# Reading the interface between a nanobody and a Chloroflexota cytotoxin

The target is a cytotoxin from Chloroflexota, possibly a single domain of it: MKFRPIQTFWKAYADLPADIKEQARVAFRRFQDGVEHPPFHPLLRIRKMQGHSDIWEGHVNLQYVFTFHIEYDSETGEPTYIFRNIGTHDIYRRP

The starting nanobody, numbered sequentially along its chain: QVQLQESGGGLVQAGGSLRLSCAASGSISSINLMGWYRQAPGKEREFVAGITRLGFTRYADSVKGRFTISRDNDTVYLQMNSLKPEDTAVYYCAATTNPERDSFDNLDYWGQGTQVTVSS

Predicted structure:
């Protein structure tokens, strides 16, 4: 799978308000489009997190963010996007 | 136990469009992966399109750009545009409730199938 959320992400996702879950699905559609047809949508504001060489952030909206890292297949070089956490900016304490 | 029920199949001329729907019932557990497969007479069943809980999609190369999968909770849709005679097949909906499943190979639950026939 090219896109893989981990258990921490699923726990955080379950706690999101329903309207935020819907907005997250829109953001992940944009994310997938940006992976397949670069560049990423400007509203995602994808960037590396300070203090973490391998962790990235993206945005659901102004208040809600998600974090991910990228793993590469050692033989093919194909990326897998591992979604780590989602929520308000408080998740920066546990990205 | 999950039960899947497809609808929307039929006969259409080449270049036309159809929209398939598949509703899941039985188990209230979260459905993880959902997808569409097809089988033409004398051929093996093949993957067409799949969608995850978060809305990530995957398509077979033969349908990319013509077919669009979408999902609303436990109902999955397949919009089929620019249909060709080679798209003629029985289309099956499939799903898994296994939250650790990360492949569209060998899904657990299957519908009865709906016939799509594309005439030239």
């Amino acid at each position: 799978m090219k896109f893989r959320p981990i258990q921490t992400f699923w726990k955080a996702y379950a706690d999101l308000p329903a309207d935020i879950k819907e907005q997250a699905r829109v953001a992940f559609r944009r994310f997938q489009d940006g992976v397949e047809h670069p560049p990423f949508h400007p509203l995602l504001r994808i960037r590396k997190m300070q203090g973490h060489s391998d962790i990235w952030e993206g945005h659901v909206n102004l208040q809600y963010v998600f974090t991910f890292h990228i793993e590469y297949d050692s033989e093919t070089g194909e990326p897998t996007y591992i979604f780590r956490n989602i929520g308000t900016h408080d998740i920066y304490r546990r990205p | 136990q999950v039960q899947l029920q497809e609808s929307g199949g039929g006969l259409v001329q080449a270049g036309g469009s159809l929209r398939l729907s598949c509703a899941a019932s039985g188990s209230i557990s979260s459905i993880n992966l959902m997808g569409w497969y097809r089988q033409a007479p004398g051929k093996e069943r093949e993957f067409v399109a799949g969608i995850t809980r978060l809305g990530f999609t995957r398509y077979a190369d033969s349908v990319k750009g013509r077919f669009t999968i979408s999902r609303d909770n436990d109902t999955v849709y397949l919009q089929m545009n620019s249909l060709k005679p080679e798209d003629t097949a029985v289309y099956y909906c499939a799903a898994t409730t296994n939250p650790e499943r990360d492949s569209f190979d060998n899904l657990d639950y299957w519908g009865q199938g709906t016939q799509v026939t594309v005439s030239s």

Every structure described here, and every gain, loss or lack of effect, is a computational estimate rather than a measurement.

## 1. L54A

What happens if L54A shortens a leucine in the binder's CDR2? Predicted affinity falls sharply relative to the parent sequence, meaning the best design so far. L54 nestles among target P5, F9, W10, Y13 and F28, whereas the alanine variant cannot be placed reliably. A methyl group is probably too small for this largely aromatic pocket.

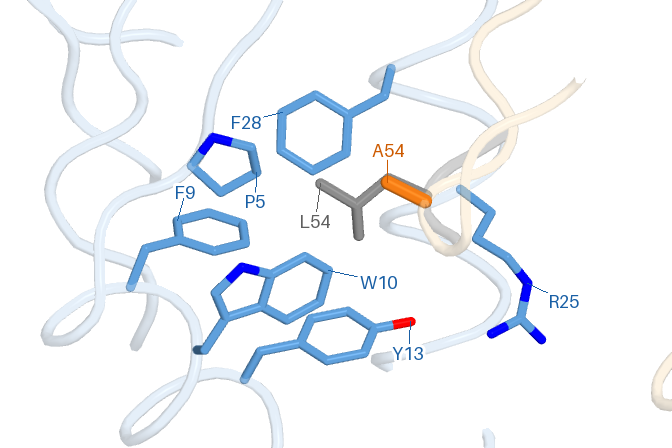
L54A laid onto the earlier design's pose, with the old side chain gray, the new one orange, and target residues including F9, W10 and F28 blue. In every panel, a dashed line is a polar contact in that particular model; the text follows the consensus of the predictions, so the two can differ.

## 2. L54M

How does L54M, a longer and more flexible replacement, compare with leucine? It is computed to be unfavorable. Methionine keeps target P5, F9 and F28 and reaches F83, but gives up W10 and Y13. Binder D102 also loses target M1. The pocket seems to care about shape as well as hydrophobicity, and leucine stays.

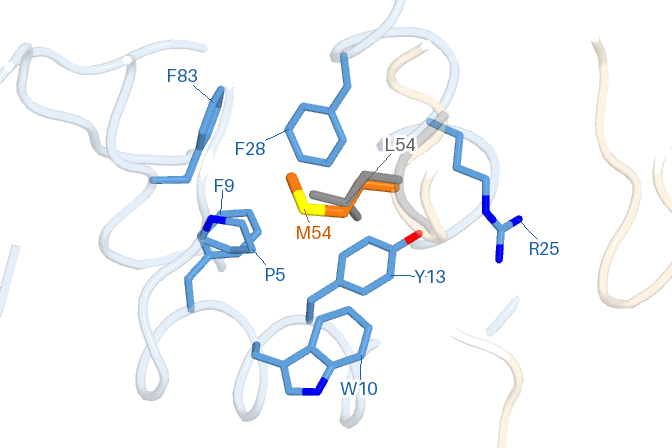
L54M among target P5, F9, W10, Y13, F28 and F83.

## 3. R53F

What about R53F, an aromatic ring next door in CDR2? The modelled interface deteriorates. Arginine rests against target W10, and phenylalanine adds P5 and Y13, but the binder shifts. Although new contacts form elsewhere, binder L54 loses target P5 and W10, which may outweigh those gains.

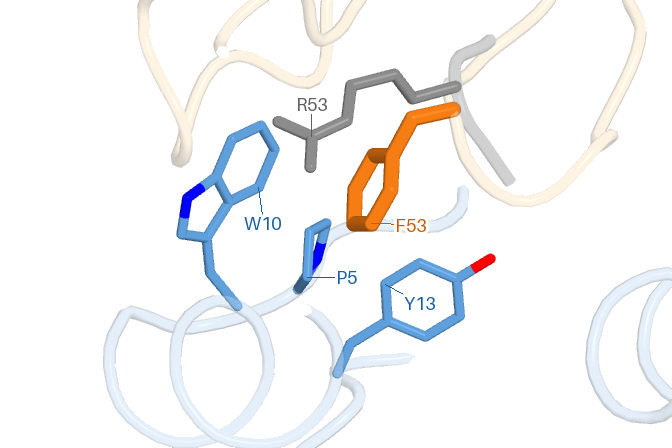
R53F beside target P5, W10 and Y13.

## 4. P99L

Moving to CDR3, what does P99L do? It is predicted to stabilize the complex, and this variant becomes the parent sequence. Proline has no lasting target contact, while leucine lies against target W10 and hydrogen-bonds to it through the backbone. Replacing proline frees the backbone and changes the side chain, and either could help.

Binder E100 gains a hydrogen bond to the backbone of target Q7, and binder D102 moves its packing from target M1 to K2 and R4. In exchange, binder L33 leaves target M1, and binder T57 keeps only its backbone hydrogen bond to target Q32.

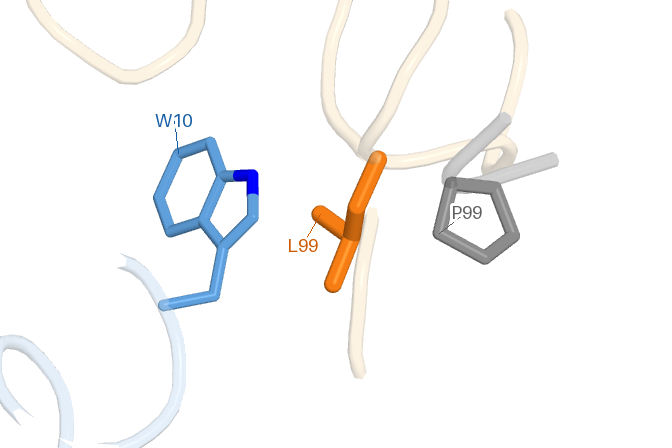
P99L next to target W10.

## 5. R53N + G55F + F56Y

How does CDR2 respond to R53N + G55F + F56Y? The combination is computed to be strongly unfavorable. In the parent sequence, R53 meets target W10, G55 grazes target Q32, and F56 sits among target F3, F28, Q32 and F83. The variant has no trustworthy binding geometry. A ring in place of glycine might crowd the loop, but no single replacement can be blamed.

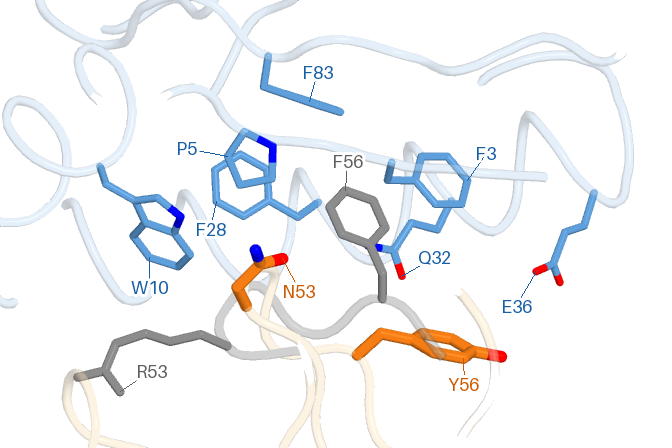
F56Y and R53N with target F3, W10, F28, Q32 and F83.

## 6. N32G + L54V + L99T

What if all three loops receive smaller residues, through N32G + L54V + L99T? Predicted affinity falls steeply, and the binder's position becomes uncertain. N32 in CDR1 only brushes target W10 in the parent sequence, but L54 fills the pocket and L99 leans on that tryptophan. Lost hydrophobic bulk is a plausible cause, though the effects cannot be separated.

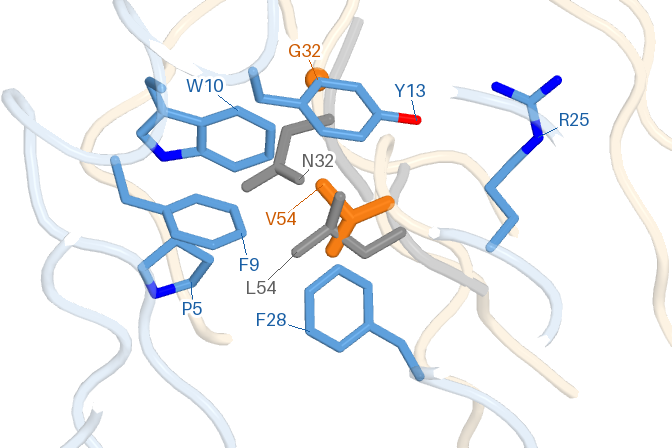
L54V and N32G near target F9, W10, Y13 and F28.

## 7. N32Q + F56R + T57N

What should we expect from the polar set N32Q + F56R + T57N? It is predicted to destabilize the complex severely. No dependable arrangement emerges to replace the parent sequence's F56 packing or the backbone bond from T57 to target Q32. Burying arginine's charge among the target's phenylalanines is likely costly, although the other replacements may contribute.

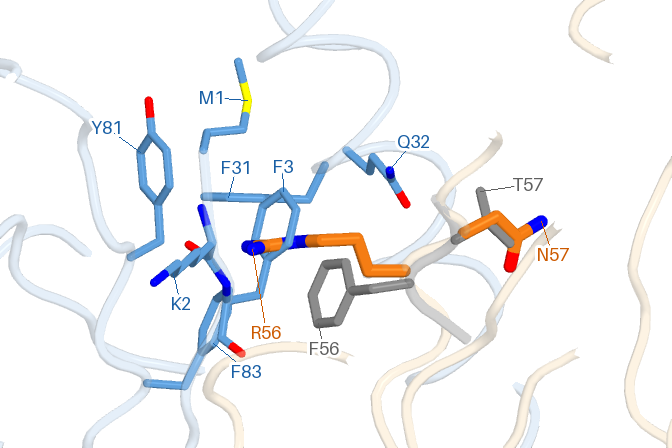
F56R and T57N laid onto the earlier design's pose, near target F3, F31, Q32 and F83.

## 8. T52S + T57I + S103D

Where does T52S + T57I + S103D, spanning CDR2 and CDR3, take us? The modelled interface improves, and all three replacements enter the parent sequence. Binder position 52 has no persistent target contact before or after. I57 preserves the bond to target Q32, which uses the binder's backbone, and D103 now just reaches target K2. Attraction between aspartate and lysine may help, but such small contact changes do not explain the gain.

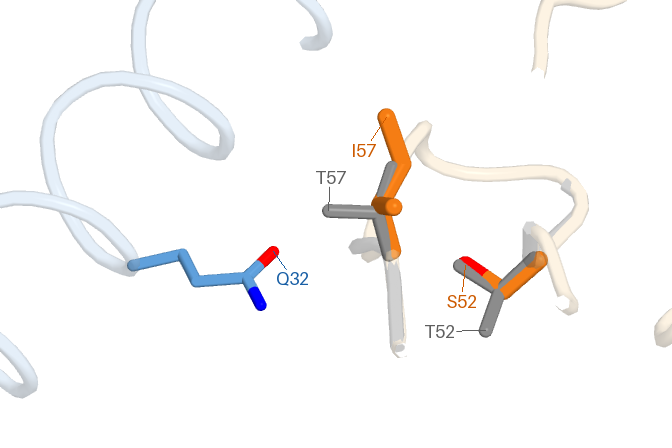
T57I and T52S with target Q32.

## 9. L54I + F56L + L99R

How does L54I + F56L + L99R fare against this updated parent sequence? Predicted affinity falls a long way. Binder I54 gains target F83 but loses P5 and W10, and binder L56 falls short of target F83. Binder R99 still meets target W10, without the backbone bond. The losses probably add up, despite closer contact between binder N32 and that tryptophan.

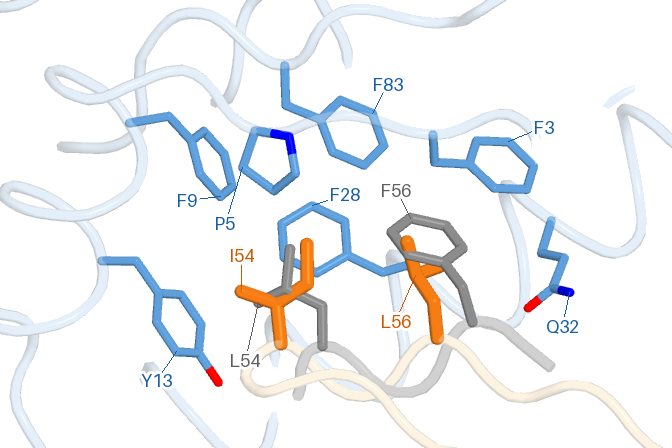
L54I and F56L among target F3, F9, Y13, F28 and F83.

## 10. R53F

What does R53F do in the current background? It is again computed to be unfavorable. The ring retains arginine's contact with target W10 and adds Y13, so the contacts do not explain the result. Arginine's charge or flexibility may suit the site better, and it is retained.

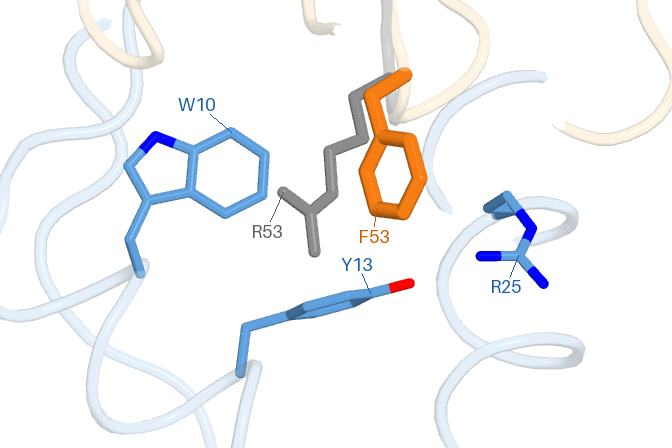
R53F with target W10, Y13 and R25.

## 11. N32F + D102Q + D103G

What follows when N32F + D102Q + D103G adds a ring to CDR1 and removes two charges from CDR3? The modelled interface deteriorates greatly. Binder F32 settles against target P5 and W10, but binder L99 loses its backbone bond to that tryptophan. Where D102 pressed on target K2 and R4, glutamine merely skims M1, R4 and T80. Position 103 trades a faint contact with target K2 for one with M1. Either loop could be responsible.

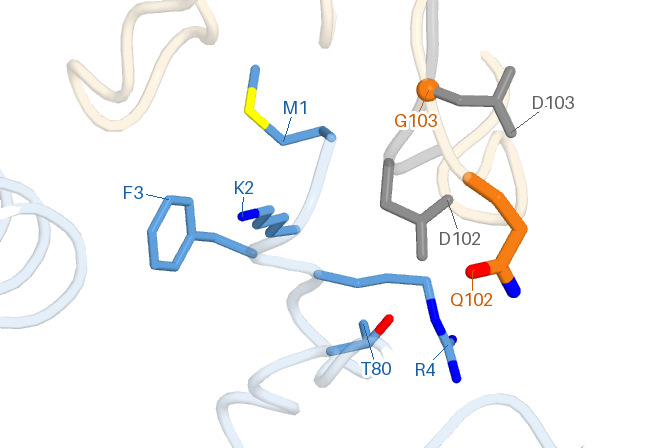
D102Q and D103G near target M1, K2, R4 and T80.

## 12. R53H + I57V + D102S

And what of R53H + I57V + D102S? This variant is predicted to destabilize the complex markedly. Binder H53 keeps target W10 and adds Y13, and V57 retains the backbone bond to target Q32. Binder S102 holds target R4 but lets go of K2. Removing an acid beside these basic residues may matter, though this variant does not isolate it.

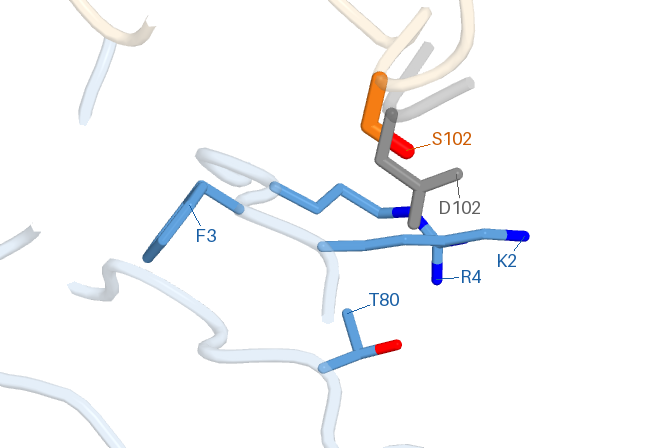
D102S beside target K2, F3, R4 and T80.

## 13. D102Q

What, then, does D102Q do alone? Predicted affinity falls. Glutamine lies against target K2 and R4 just as aspartate does, but it is neutral. The likely difference is electrostatic attraction, a reading that also fits the serine variant and the starting design's salt bridge from D102 to target R4.

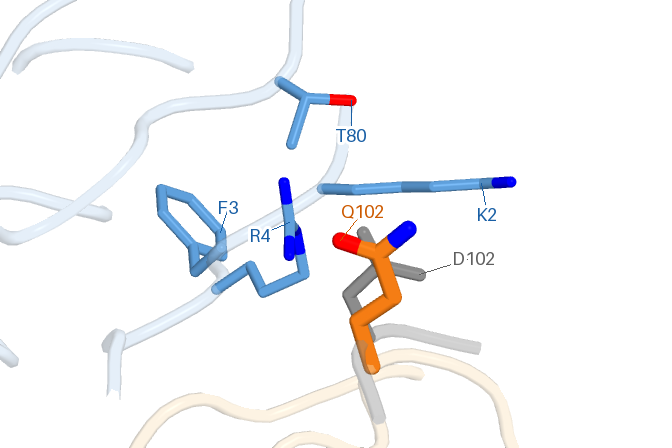
D102Q beside target K2, F3, R4 and T80.

## 14. N32K

Back in CDR1, how does N32K turn out? It is computed to be highly unfavorable. Lysine turns asparagine's glancing touch on target W10 into real packing, yet binder L99 loses its backbone bond there. The variant containing N32F loses the same bond, suggesting that a large residue here disturbs how CDR3 meets the tryptophan.

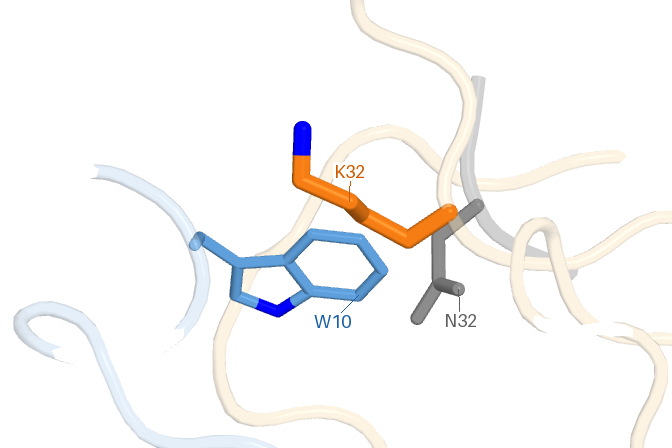
N32K next to target W10.

## 15. L99E + E100Y + D103V

What happens when L99E + E100Y + D103V redistributes the charges of CDR3? The modelled interface deteriorates badly. Binder E99 keeps both the packing and the backbone bond at target W10, but brings a charge to a hydrophobic contact. Binder Y100 rests on target Q7, losing glutamate's hydrogen bond to that backbone and its contact with target I6. Binder V103 meets target K2 more fully, but without an opposite charge. Any of these could contribute.

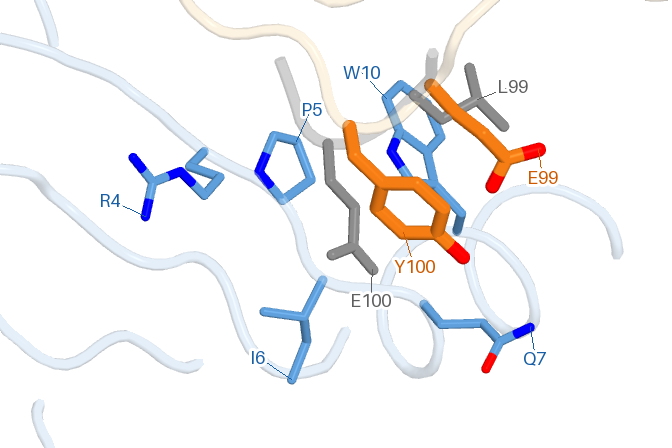
E100Y and L99E with target R4, I6, Q7 and W10.

## 16. L54M

How does L54M behave in the present parent sequence? Predicted affinity falls, as it does in the starting background. Methionine now keeps target F9, W10, Y13 and F28, missing only P5. With different contacts giving the same verdict, leucine's particular branched shape appears to fit best.

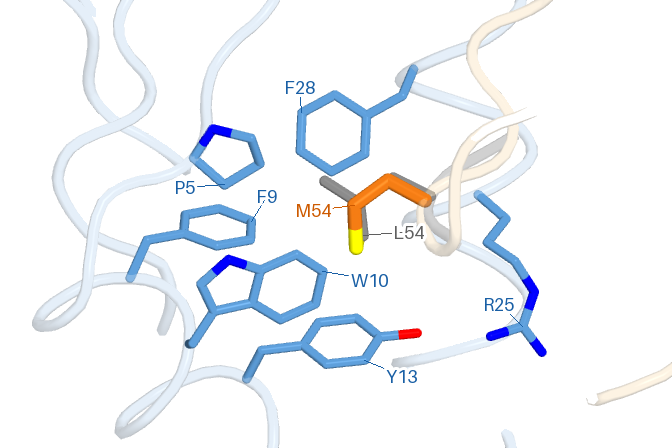
L54M among target P5, F9, W10, Y13 and F28.

## 17. F56I

What comes of F56I, which swaps a CDR2 ring for a branched chain? It is predicted to destabilize the complex. Isoleucine keeps target F3, F28 and Q32 but loses F83, just as leucine does at this position. Binder L54 picks up target F83, apparently without making up the difference. The site probably rewards phenylalanine's reach and flat face.

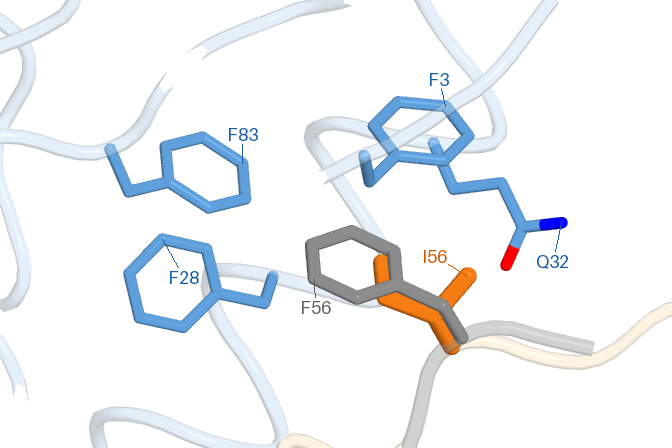
F56I among target F3, F28, Q32 and F83.

## What this target wants from a binder

The best design carries T52S + T57I + P99L + S103D. Its interface is modelled with confidence, and its predicted affinity is far above that of the start.

Its sequence is: QVQLQESGGGLVQAGGSLRLSCAASGSISSINLMGWYRQAPGKEREFVAGISRLGFIRYADSVKGRFTISRDNDTVYLQMNSLKPEDTAVYYCAATTNLERDDFDNLDYWGQGTQVTVSS

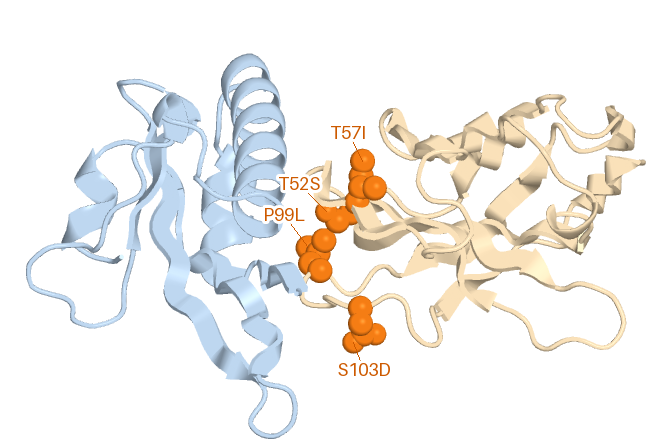
The whole final complex, with the target pale blue, the binder pale orange, and the side chains that differ from the start as orange spheres.

The predictions favor a hydrophobic core supplied by CDR2. Leucine at binder position 54 fits among target P5, F9, W10, Y13 and F28, while phenylalanine at 56 spans target F3, F28, Q32 and F83. Alongside them, arginine is preferred at 53 against target W10, and position 57 bonds to target Q32 through its backbone.

In CDR3, they favor leucine at 99, with both its packing and its backbone bond to target W10, and aspartate at 102 beside target K2 and R4. Glutamate at 100, bonded to the backbone of target Q7, and aspartate at 103 also belong to the best design, though neither is tested alone.

They disfavor shrinking or reshaping binder residues 54 and 56, placing a ring at 53, adding bulk at 32, and neutralizing 102. Extra contacts alone are a poor guide on this target, where the modelled interface seems to depend more on matching shape, complementary charge and an intact backbone hydrogen bond from L99.